Side-chain changes in a nanobody against a DUF3060 domain-containing protein

The surface covered by the binder consisted mostly of beta strands, together with loops and a little helix. It belonged to a DUF3060 domain-containing protein from Mycobacteriaceae, and the sequence used may be just one domain of that protein. The binder was a nanobody (VHH) of 118 residues. All structures here were modeled, so every effect on binding is a prediction, not a measurement.

Target sequence: MVTAPAAHAIYGDTHIVGQGIRQTVDCNDATLYVLGSQNIINVVGSCWAITVQGSSNTIIADTVVNDITVYGIDQTVFFHNGEPALIDRGRELGMANRLQRVPA

Starting nanobody: QVQLVESGGGLVQAGGSLRLSCVVSGSISSNYEAGWYRQAPGKQRELVAAISDDGQTGYVDSVKGRFTISKDNAKKTVYLQMNSLKPEDTADYFCNLLDFARRDYFVWGQGTQVTVSS

Here is the predicted structure of the unmutated complex.
């Protein structure tokens, strides 16, 4: 029997790969990965993390716990709750991205 | 320290083909996503093709049917096969990878130039 680890055990990460996808997903306390372009993803519930690769994706999330990490360009990640680390790897190449807490 | 190296670019006539390679200098797991991006002079870098850790692929409309992304985990390499090339495909091409097992991602390499003459 495994004693419960700290609250960061992750099951069933969600992966969205494509162009122009519009979806609502529930992270179920795991990580959302988005890879593609011009996707618009609404996220309900709580995410451990959100990672976005590509261009012109828009993610609107509720609660994010650990981190929001983007690379690529013209990515927008809005979130309402949590204190995630905000990591913009596109900025190293002068690419504009927007990672921002917003009112619910 | 891990780096990405893109190669395989060059000068090619319209209608021709090229195969780009993106090699990881260092250790990665077999559980990663990747994307190929391009940047023409004076324009912003844009994603053109993507492949998930389980092999699902996505393409922007301007390259569908002409470009194919693939990966070879044994060689730690991601490929972009580019067929039916057009002058509009002229750009620097870059790759990026995310290693899910390490929750780690790699900074862009130097890129590889593709020039398609008419």
């Amino acid at each position: 029997m495994v004693t419960a680890p700290a609250a960061h055990a992750i099951y069933g990460d969600t992966h969205i790969v494509g162009q122009g996808i519009r979806q609502t997903v529930d992270c179920n306390d795991a990580t959302l990965y988005v890879l593609g372009s011009q996707n618009i993803i609404n996220v309900v519930g709580s995410c451990w993390a959100i990672t976005v690769q590509g261009s012109s994706n828009t993610i609107i999330a509720d609660t994010v716990v650990n981190d929001i990490t983007v690379y690529g360009i013209d990515q927008t990640v809005f979130f309402h709750n949590g204190e995630p680390a905000l990591i913009d790897r596109g900025r190293e190449l002068g690419m504009a991205n927007r990672l921002q807490r917003v009112p619910a | 320290q891990v780096q990405l190296v893109e190669s395989g670019g060059g000068l090619v006539q319209a209608g021709g083909s090229l195969r780009l390679s993106c090699v990881v200098s260092g250790s990665i797991s077999s559980n990663y996503e990747a994307g190929w991006y391009r940047q023409a002079p004076g324009k912003q870098r844009e994603l053109v093709a993507a492949i998930s850790d389980d092999g699902q692929t996505g393409y922007v409309d301007s390259v569908k049917g002409r470009f194919t992304i693939s990966k070879d985990n044994a060689k730690k390499t991601v490929y972009l096969q580019m067929n039916s090339l057009k002058p509009e495909d002229t750009a620097d091409y870059f790759c990026n990878l995310l290693d899910f097992a390490r929750r780690d991602y790699f900074v862009w390499g130097q890129g590889t130039q593709v020039t398609v003459s008419s």

Residues are numbered sequentially along each chain, not by an antibody scheme, and CDR1, CDR2 and CDR3 are the nanobody's variable loops. Each candidate carried two changes to the nanobody, and was built from and compared with the running best, initially the starting design.

The first candidate changed alanine 34 to tryptophan in CDR1 and asparagine 96 to leucine in CDR3, and predicted affinity fell. Neither it nor the starting design could be placed reliably on the target, so no contacts were available to explain the loss. Both changes were dropped.

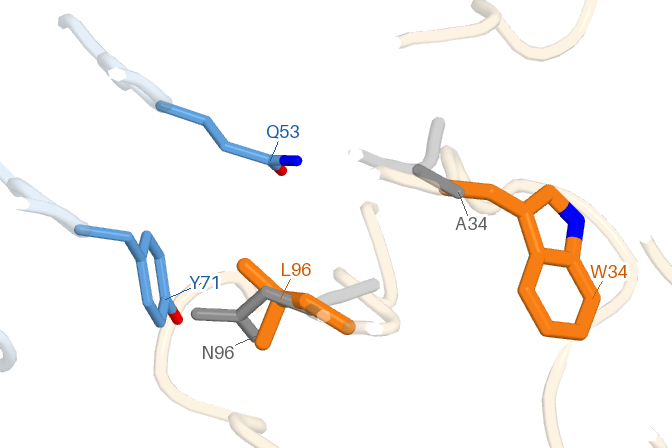
Alanine 34 to tryptophan and asparagine 96 to leucine, with old side chains in gray, new ones in orange, and target Gln53 and Tyr71 in blue. Throughout, dashed lines are the polar contacts of just the one model drawn; the description keeps to bonds found in a majority of the models.

Changing aspartate 53 to tryptophan in CDR2 and leucine 98 to phenylalanine in CDR3 gave a predicted loss. The pair added aromatic bulk, but the binding arrangement remained uncertain and the cause could not be traced. The starting design stayed the running best.

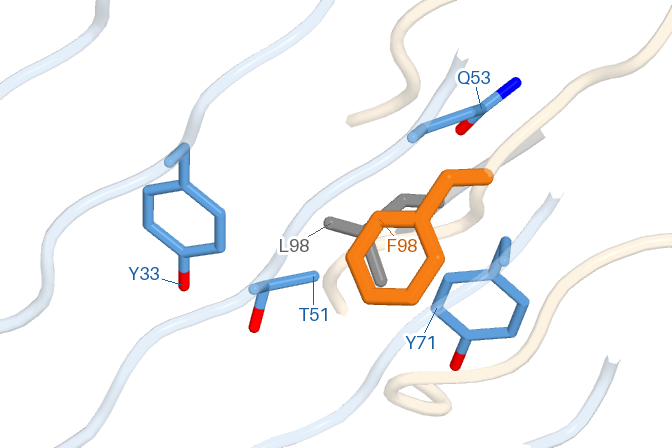
Leucine 98 to phenylalanine, shown with target Tyr33, Thr51, Gln53 and Tyr71.

With glutamate 33 to histidine in CDR1 and leucine 98 to alanine, predicted binding was reduced. This time position 98 became smaller, yet there was still no dependable model of the complex to interpret. Neither change was kept.

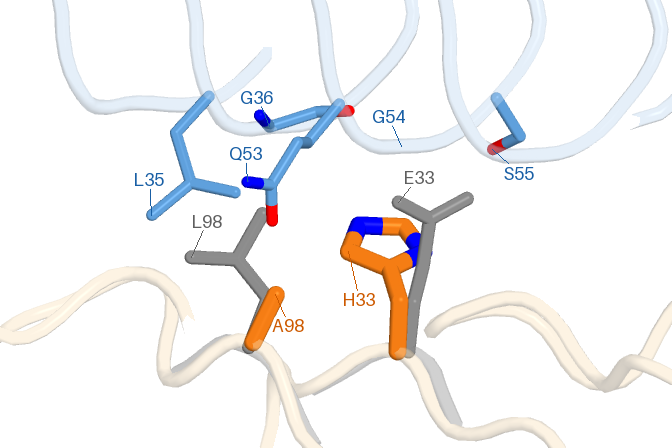
Glutamate 33 to histidine and leucine 98 to alanine near target Leu35, Gln53 and Gly54, with the earlier binder laid onto the candidate's pose.

The next candidate combined alanine 34 to glutamate with leucine 97 to phenylalanine in CDR3. Predicted affinity decreased. The nanobody's position on the target was unresolved before and after, leaving the result unexplained, and the starting design was retained.

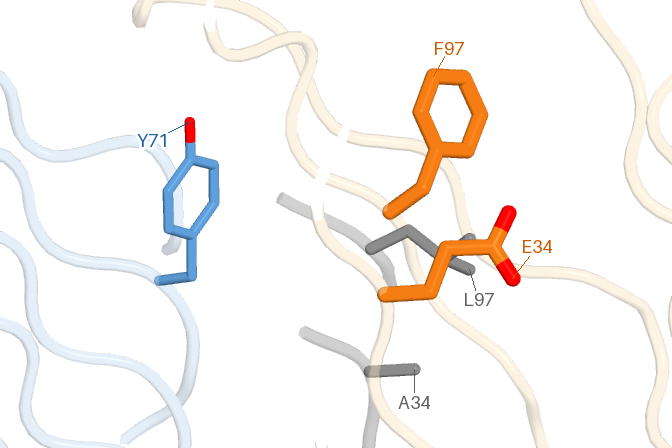
Alanine 34 to glutamate and leucine 97 to phenylalanine, shown with target Tyr71.

Glycine 58 to valine in CDR2, made with phenylalanine 100 to leucine in CDR3, brought a large predicted gain. For the first time the nanobody had a well-defined place on the target. Its Val58 rested against target Val17, Gly18 and Gln19, while its Leu100 made no lasting contact. Valine supplies a compact nonpolar side chain where glycine has none, and it restricts the backbone, both of which plausibly suited this stretch of strand. The contacts pointed toward Val58, although neither change was tested alone. This candidate became the running best.

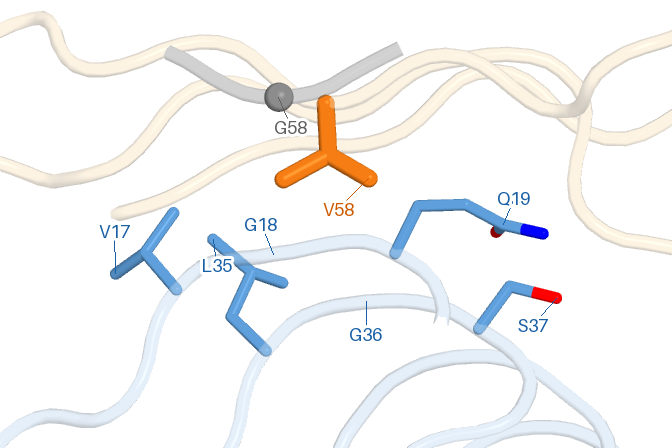
Glycine 58 to valine, shown with target Val17, Gly18, Gln19 and Leu35.

When asparagine 96 to tyrosine was paired with phenylalanine 106 to valine in CDR3, predicted affinity fell sharply. In the running best, binder Asn96 hydrogen-bonded to target Gln53, and binder Phe106 had no consistent contact with the target. The candidate could no longer be positioned with confidence. A lost hydrogen bond or a reshaped CDR3 might have contributed, but this pair could not distinguish them, and it was discarded.

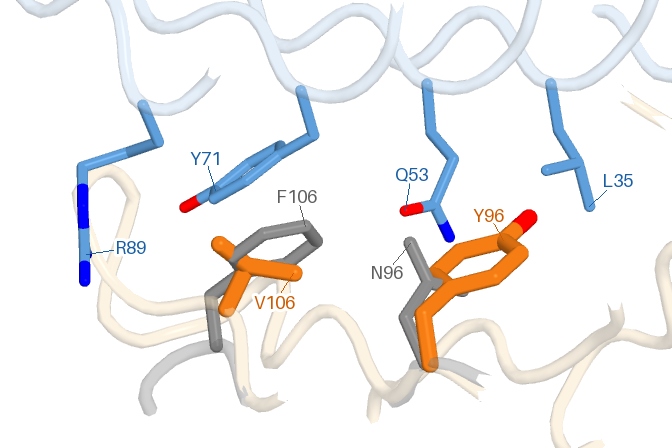
Asparagine 96 to tyrosine and phenylalanine 106 to valine near target Leu35, Gln53, Tyr71 and Arg89, with the candidate laid onto the earlier pose.

Isoleucine 51 to tyrosine in CDR2, together with asparagine 96 to tyrosine, left predicted binding about unchanged. Binder Ile51 had only grazed target Leu35, and its replacement found no stable partner. Binder Tyr96 lay against target Gln53 in place of the former hydrogen bond. Elsewhere, binder Val58 gained contact with target Leu35, and binder Asp61 with target Gln19. Tyrosine was therefore tolerated at 96 in this setting, which suggested that the preceding loss involved Val106, alone or in combination. The running best stayed as it was.

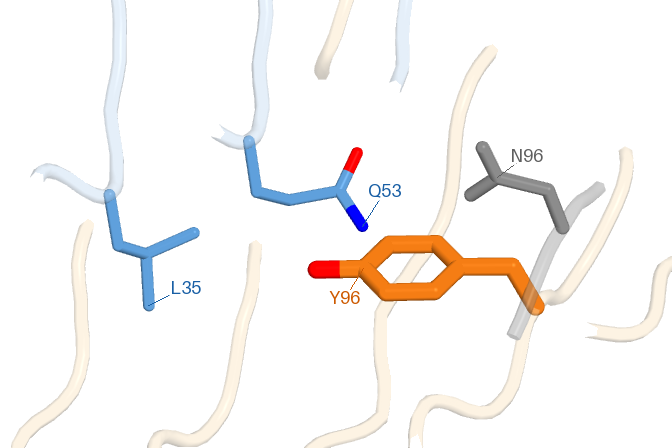
Asparagine 96 to tyrosine, shown with target Leu35 and Gln53.

A candidate with glutamate 33 to asparagine and aspartate 104 to arginine, the latter in CDR3, showed a rise in predicted affinity. Binder Glu33 had leaned on target Leu35. Asn33 kept that contact and also packed against and hydrogen-bonded to target Gln53, which binder Leu98 now touched as well. A short, neutral amide can both donate and accept hydrogen bonds, making it a plausible match for glutamine. Binder position 104 had no persistent contact before or after, but the pair removed two negative charges and added a positive one, so electrostatics may also have mattered. Both changes were carried forward.

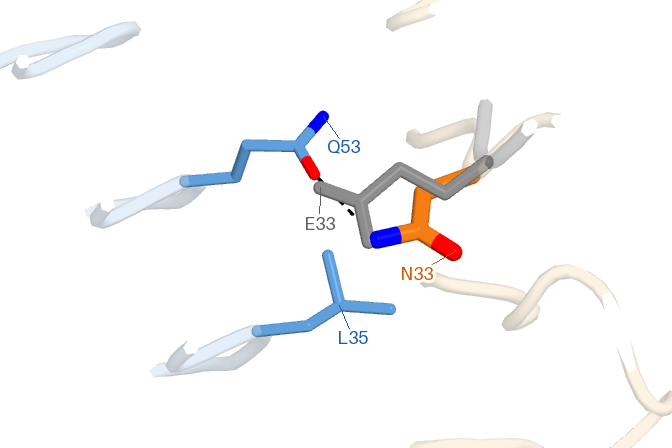
Glutamate 33 to asparagine, shown with target Leu35 and Gln53.

Serine 52 to threonine in CDR2 and arginine 103 to glycine in CDR3 made little difference to predicted affinity. Binder Ser52 had brushed target Val17 and Leu35, whereas threonine, with its extra methyl group, settled against Val17. Binder Arg103 had been in marginal contact with target Tyr33 and Tyr71, and the glycine formed a backbone hydrogen bond to Tyr71. Binder Leu100, however, lost a contact it had by then acquired with target Tyr33. These shifts may have offset one another, and neither change was adopted.

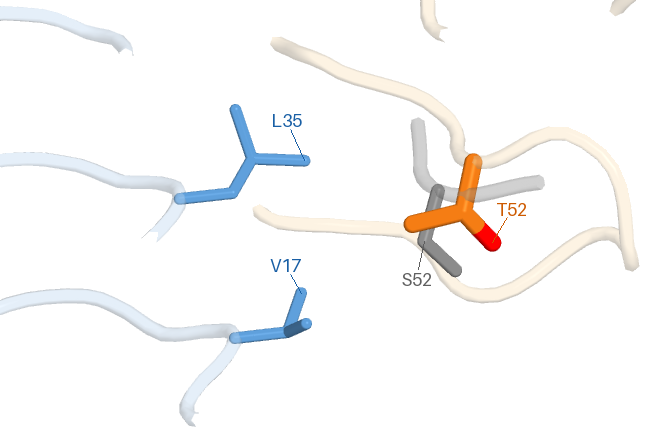
Serine 52 to threonine, shown with target Val17 and Leu35.

Changing valine 58 to tryptophan and tyrosine 105 to tryptophan in CDR3 produced a large predicted loss. Binder Val58 had fitted against target Val17, Gly18 and Gln19, and binder Tyr105 against target Tyr71 and Arg89. With the tryptophans in place, no reliable complex emerged. The larger rings may have crowded either patch or both. The running best kept its valine and tyrosine.

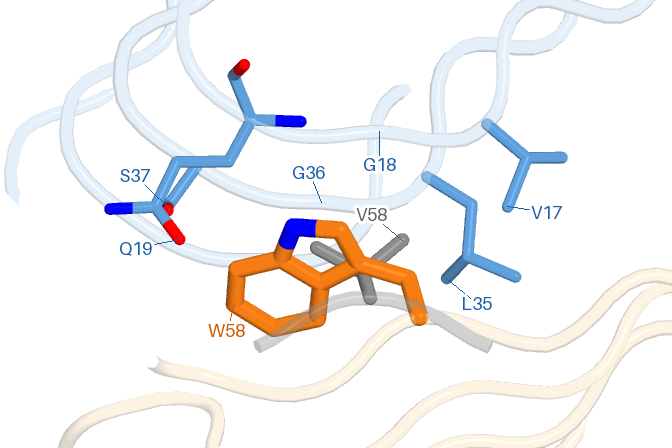
Valine 58 to tryptophan, shown with target Val17, Gly18, Gln19 and Gly36.

After alanine 101 to glycine and phenylalanine 106 to glutamate, both in CDR3, predicted binding was improved. Binder position 101 made no sustained contact in either form, but Glu106 packed against target Tyr71, which the phenylalanine had not done. Glutamate can lay its methylene groups on a ring while keeping its charge in water, a reach that the valine tried earlier lacks. Glycine may also have let the loop adjust, so the credit could not be divided.

The wider interface shifted too. Binder Val58 reached target Gly36, and binder Val60 and Asp61 met target Gln19. Packing was lost between binder Leu47 and target Ser37, binder Leu100 and target Tyr33, and binder Asn33 and target Gln53, although that last pair kept its hydrogen bond. The candidate became the running best.

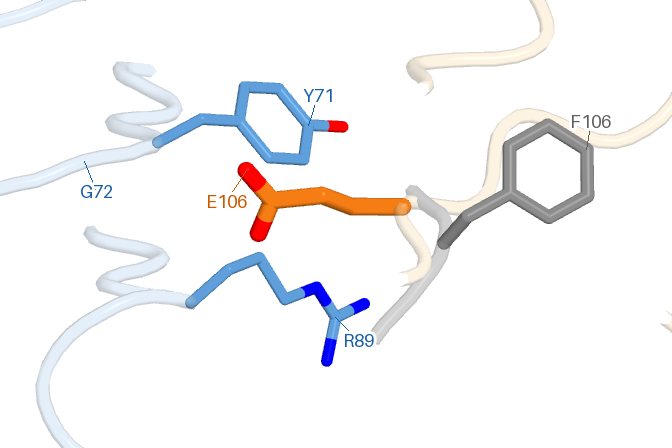
Phenylalanine 106 to glutamate, shown with target Tyr71, Gly72 and Arg89.

Asparagine 33 to valine was tried with threonine 57 to methionine in CDR2, and predicted affinity decreased greatly. Binder Asn33 had hydrogen-bonded to target Gln53, while binder Thr57 only skimmed target Val17. The candidate had no trustworthy placement. Valine's side chain cannot form that hydrogen bond, which offered a likely explanation, though the longer methionine could not be excluded. Both changes were rejected.

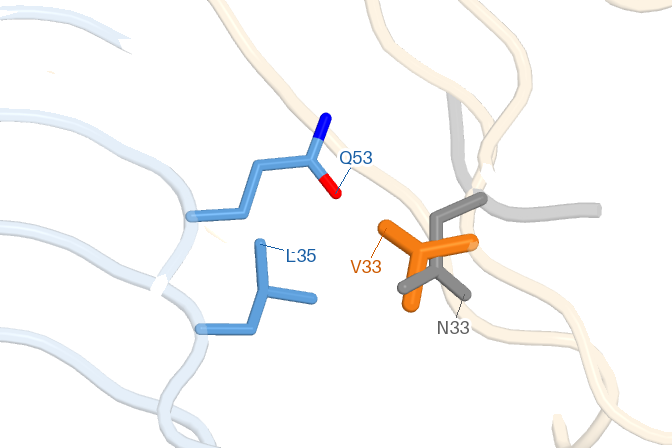
Asparagine 33 to valine, shown with target Leu35 and Gln53.

With serine 52 to histidine and valine 58 to asparagine, predicted binding was strongly reduced. Where binder Ser52 had scarcely reached target Leu35, the histidine hydrogen-bonded to target His15 and pressed against His15, Val17 and Leu35. Binder Asn58, however, touched only target Gly18, giving up the valine's contacts with Val17, Gln19 and Gly36. Binder Asp61 also parted from target Gln19. A polar amide probably replaced the valine poorly, or the histidine pushed the loop out of position. Despite its new contacts, the candidate was set aside.

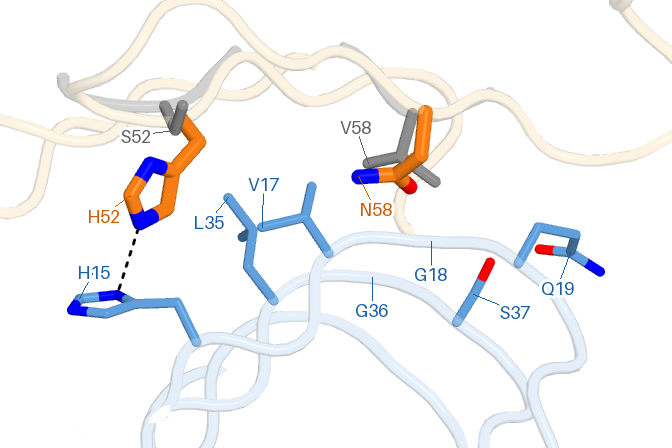
Serine 52 to histidine and valine 58 to asparagine, shown with target His15, Val17, Gly18, Gln19 and Leu35.

Serine 52 to leucine and tyrosine 59 to phenylalanine, both in CDR2, led to a predicted loss. The leucine turned a faint contact with target Leu35 into packing against Val17 and Leu35, while either ring at binder position 59 just grazed target Gln19. Binder Gln44 gained a hydrogen bond to target Asp74, binder Glu106 gained one to the backbone of target Gly72, and binder Arg45 met target Ile73. Meanwhile binder Ala50 lost target Leu35, and binder Val58 lost target Gln19 and Gly36. Bulk at 52 may have tilted the nanobody away from more useful contacts. The pair was not kept.

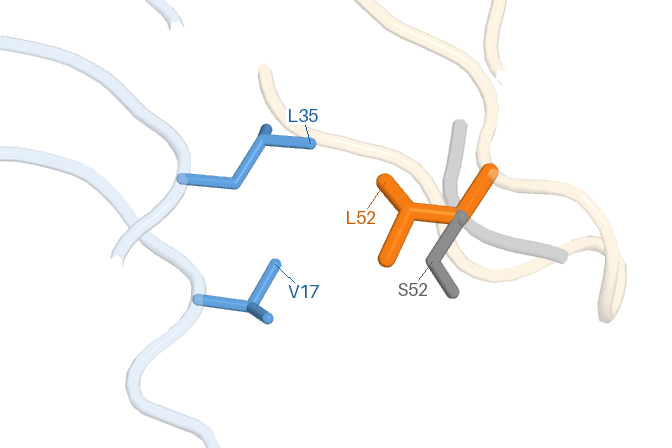
Serine 52 to leucine, shown with target Val17 and Leu35.

When serine 52 to threonine was combined with aspartate 54 to glycine in CDR2, predicted affinity held roughly level. The threonine again reached target Val17, where serine had only brushed Leu35, and binder position 54 had no regular contact in either form. Binder Leu47 regained target Ser37 and binder Glu106 hydrogen-bonded to the backbone of target Gly72, but binder Arg104 lost a hydrogen bond that it made to target Thr51 in the running best. A small residue at 52 again seemed acceptable without offering an advantage, and the running best stood.

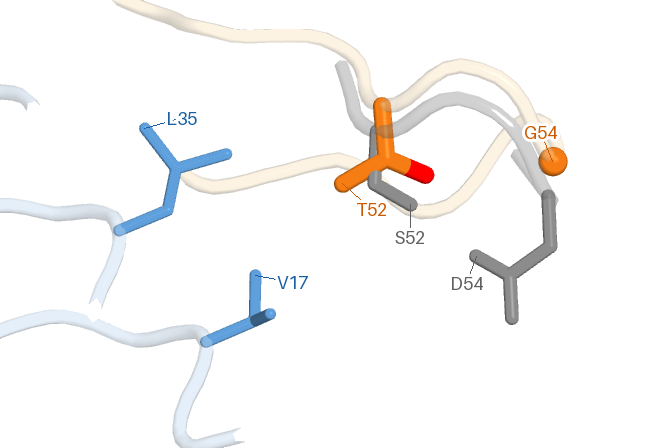
Serine 52 to threonine and aspartate 54 to glycine, shown with target Val17 and Leu35.

Threonine 57 to valine and arginine 104 to threonine left predicted binding essentially unchanged. Binder position 57 lost its light touch on target Val17. Binder Arg104 had hydrogen-bonded to target Tyr33 and Thr51 and lain against that tyrosine, whereas Thr104 rested on target Tyr71. Either the arginine's hydrogen bonds contributed little, as is common for exposed ones, or the new packing compensated. Neither change was carried forward.

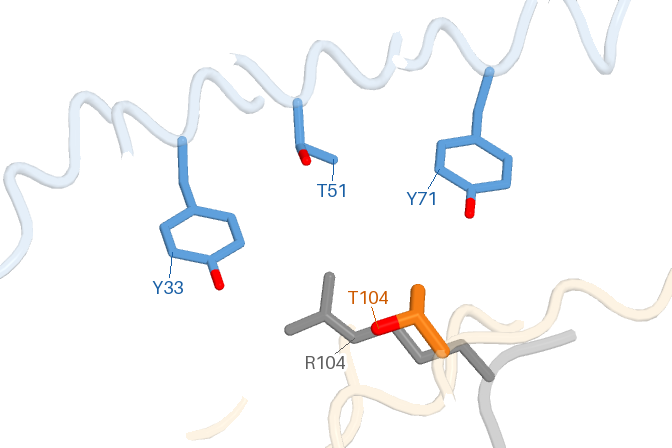
Arginine 104 to threonine, shown with target Tyr33, Thr51 and Tyr71.

The best design overall carried glutamate 33 to asparagine, glycine 58 to valine, phenylalanine 100 to leucine, alanine 101 to glycine, aspartate 104 to arginine and phenylalanine 106 to glutamate. It showed a large predicted gain over the start, and its interface was modeled with confidence.

Final nanobody: QVQLVESGGGLVQAGGSLRLSCVVSGSISSNYNAGWYRQAPGKQRELVAAISDDGQTVYVDSVKGRFTISKDNAKKTVYLQMNSLKPEDTADYFCNLLDLGRRRYEVWGQGTQVTVSS

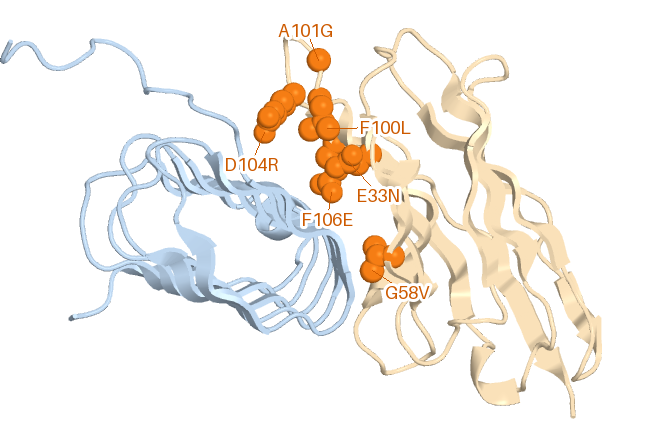
The whole final complex, with the target in pale blue, the binder in pale orange and side chains that differ from the start as orange spheres.

Taken together, the predictions favored a compact nonpolar side chain, valine, at binder position 58, against target Val17, Gly18, Gln19 and Gly36. At target Gln53 they favored a short, neutral hydrogen-bonding partner, binder Asn33, accompanied by Asn96 and Leu98. At target Tyr71 they favored binder Glu106, introduced with Gly101. The nanobody's framework completed the modeled interface: its Tyr37 and Leu47 met target Gly54, Gly36 and Ser55, its Gln44 met target Ile73 and Asp74, and its Arg45 and Trp108 covered the patch formed by target Leu93 and Met95.

The predictions also favored keeping binder position 52 small, as serine or threonine, and accepted either arginine or threonine at 104. They argued against candidates with tryptophan or asparagine at 58, valine at 33 or 106, histidine or leucine at 52, or tryptophan at 105, although each of these came with a second change and none was isolated. Added contacts alone did not ensure a predicted gain, and the favored designs preserved the fit of binder Val58 and hydrogen bonding to target Gln53.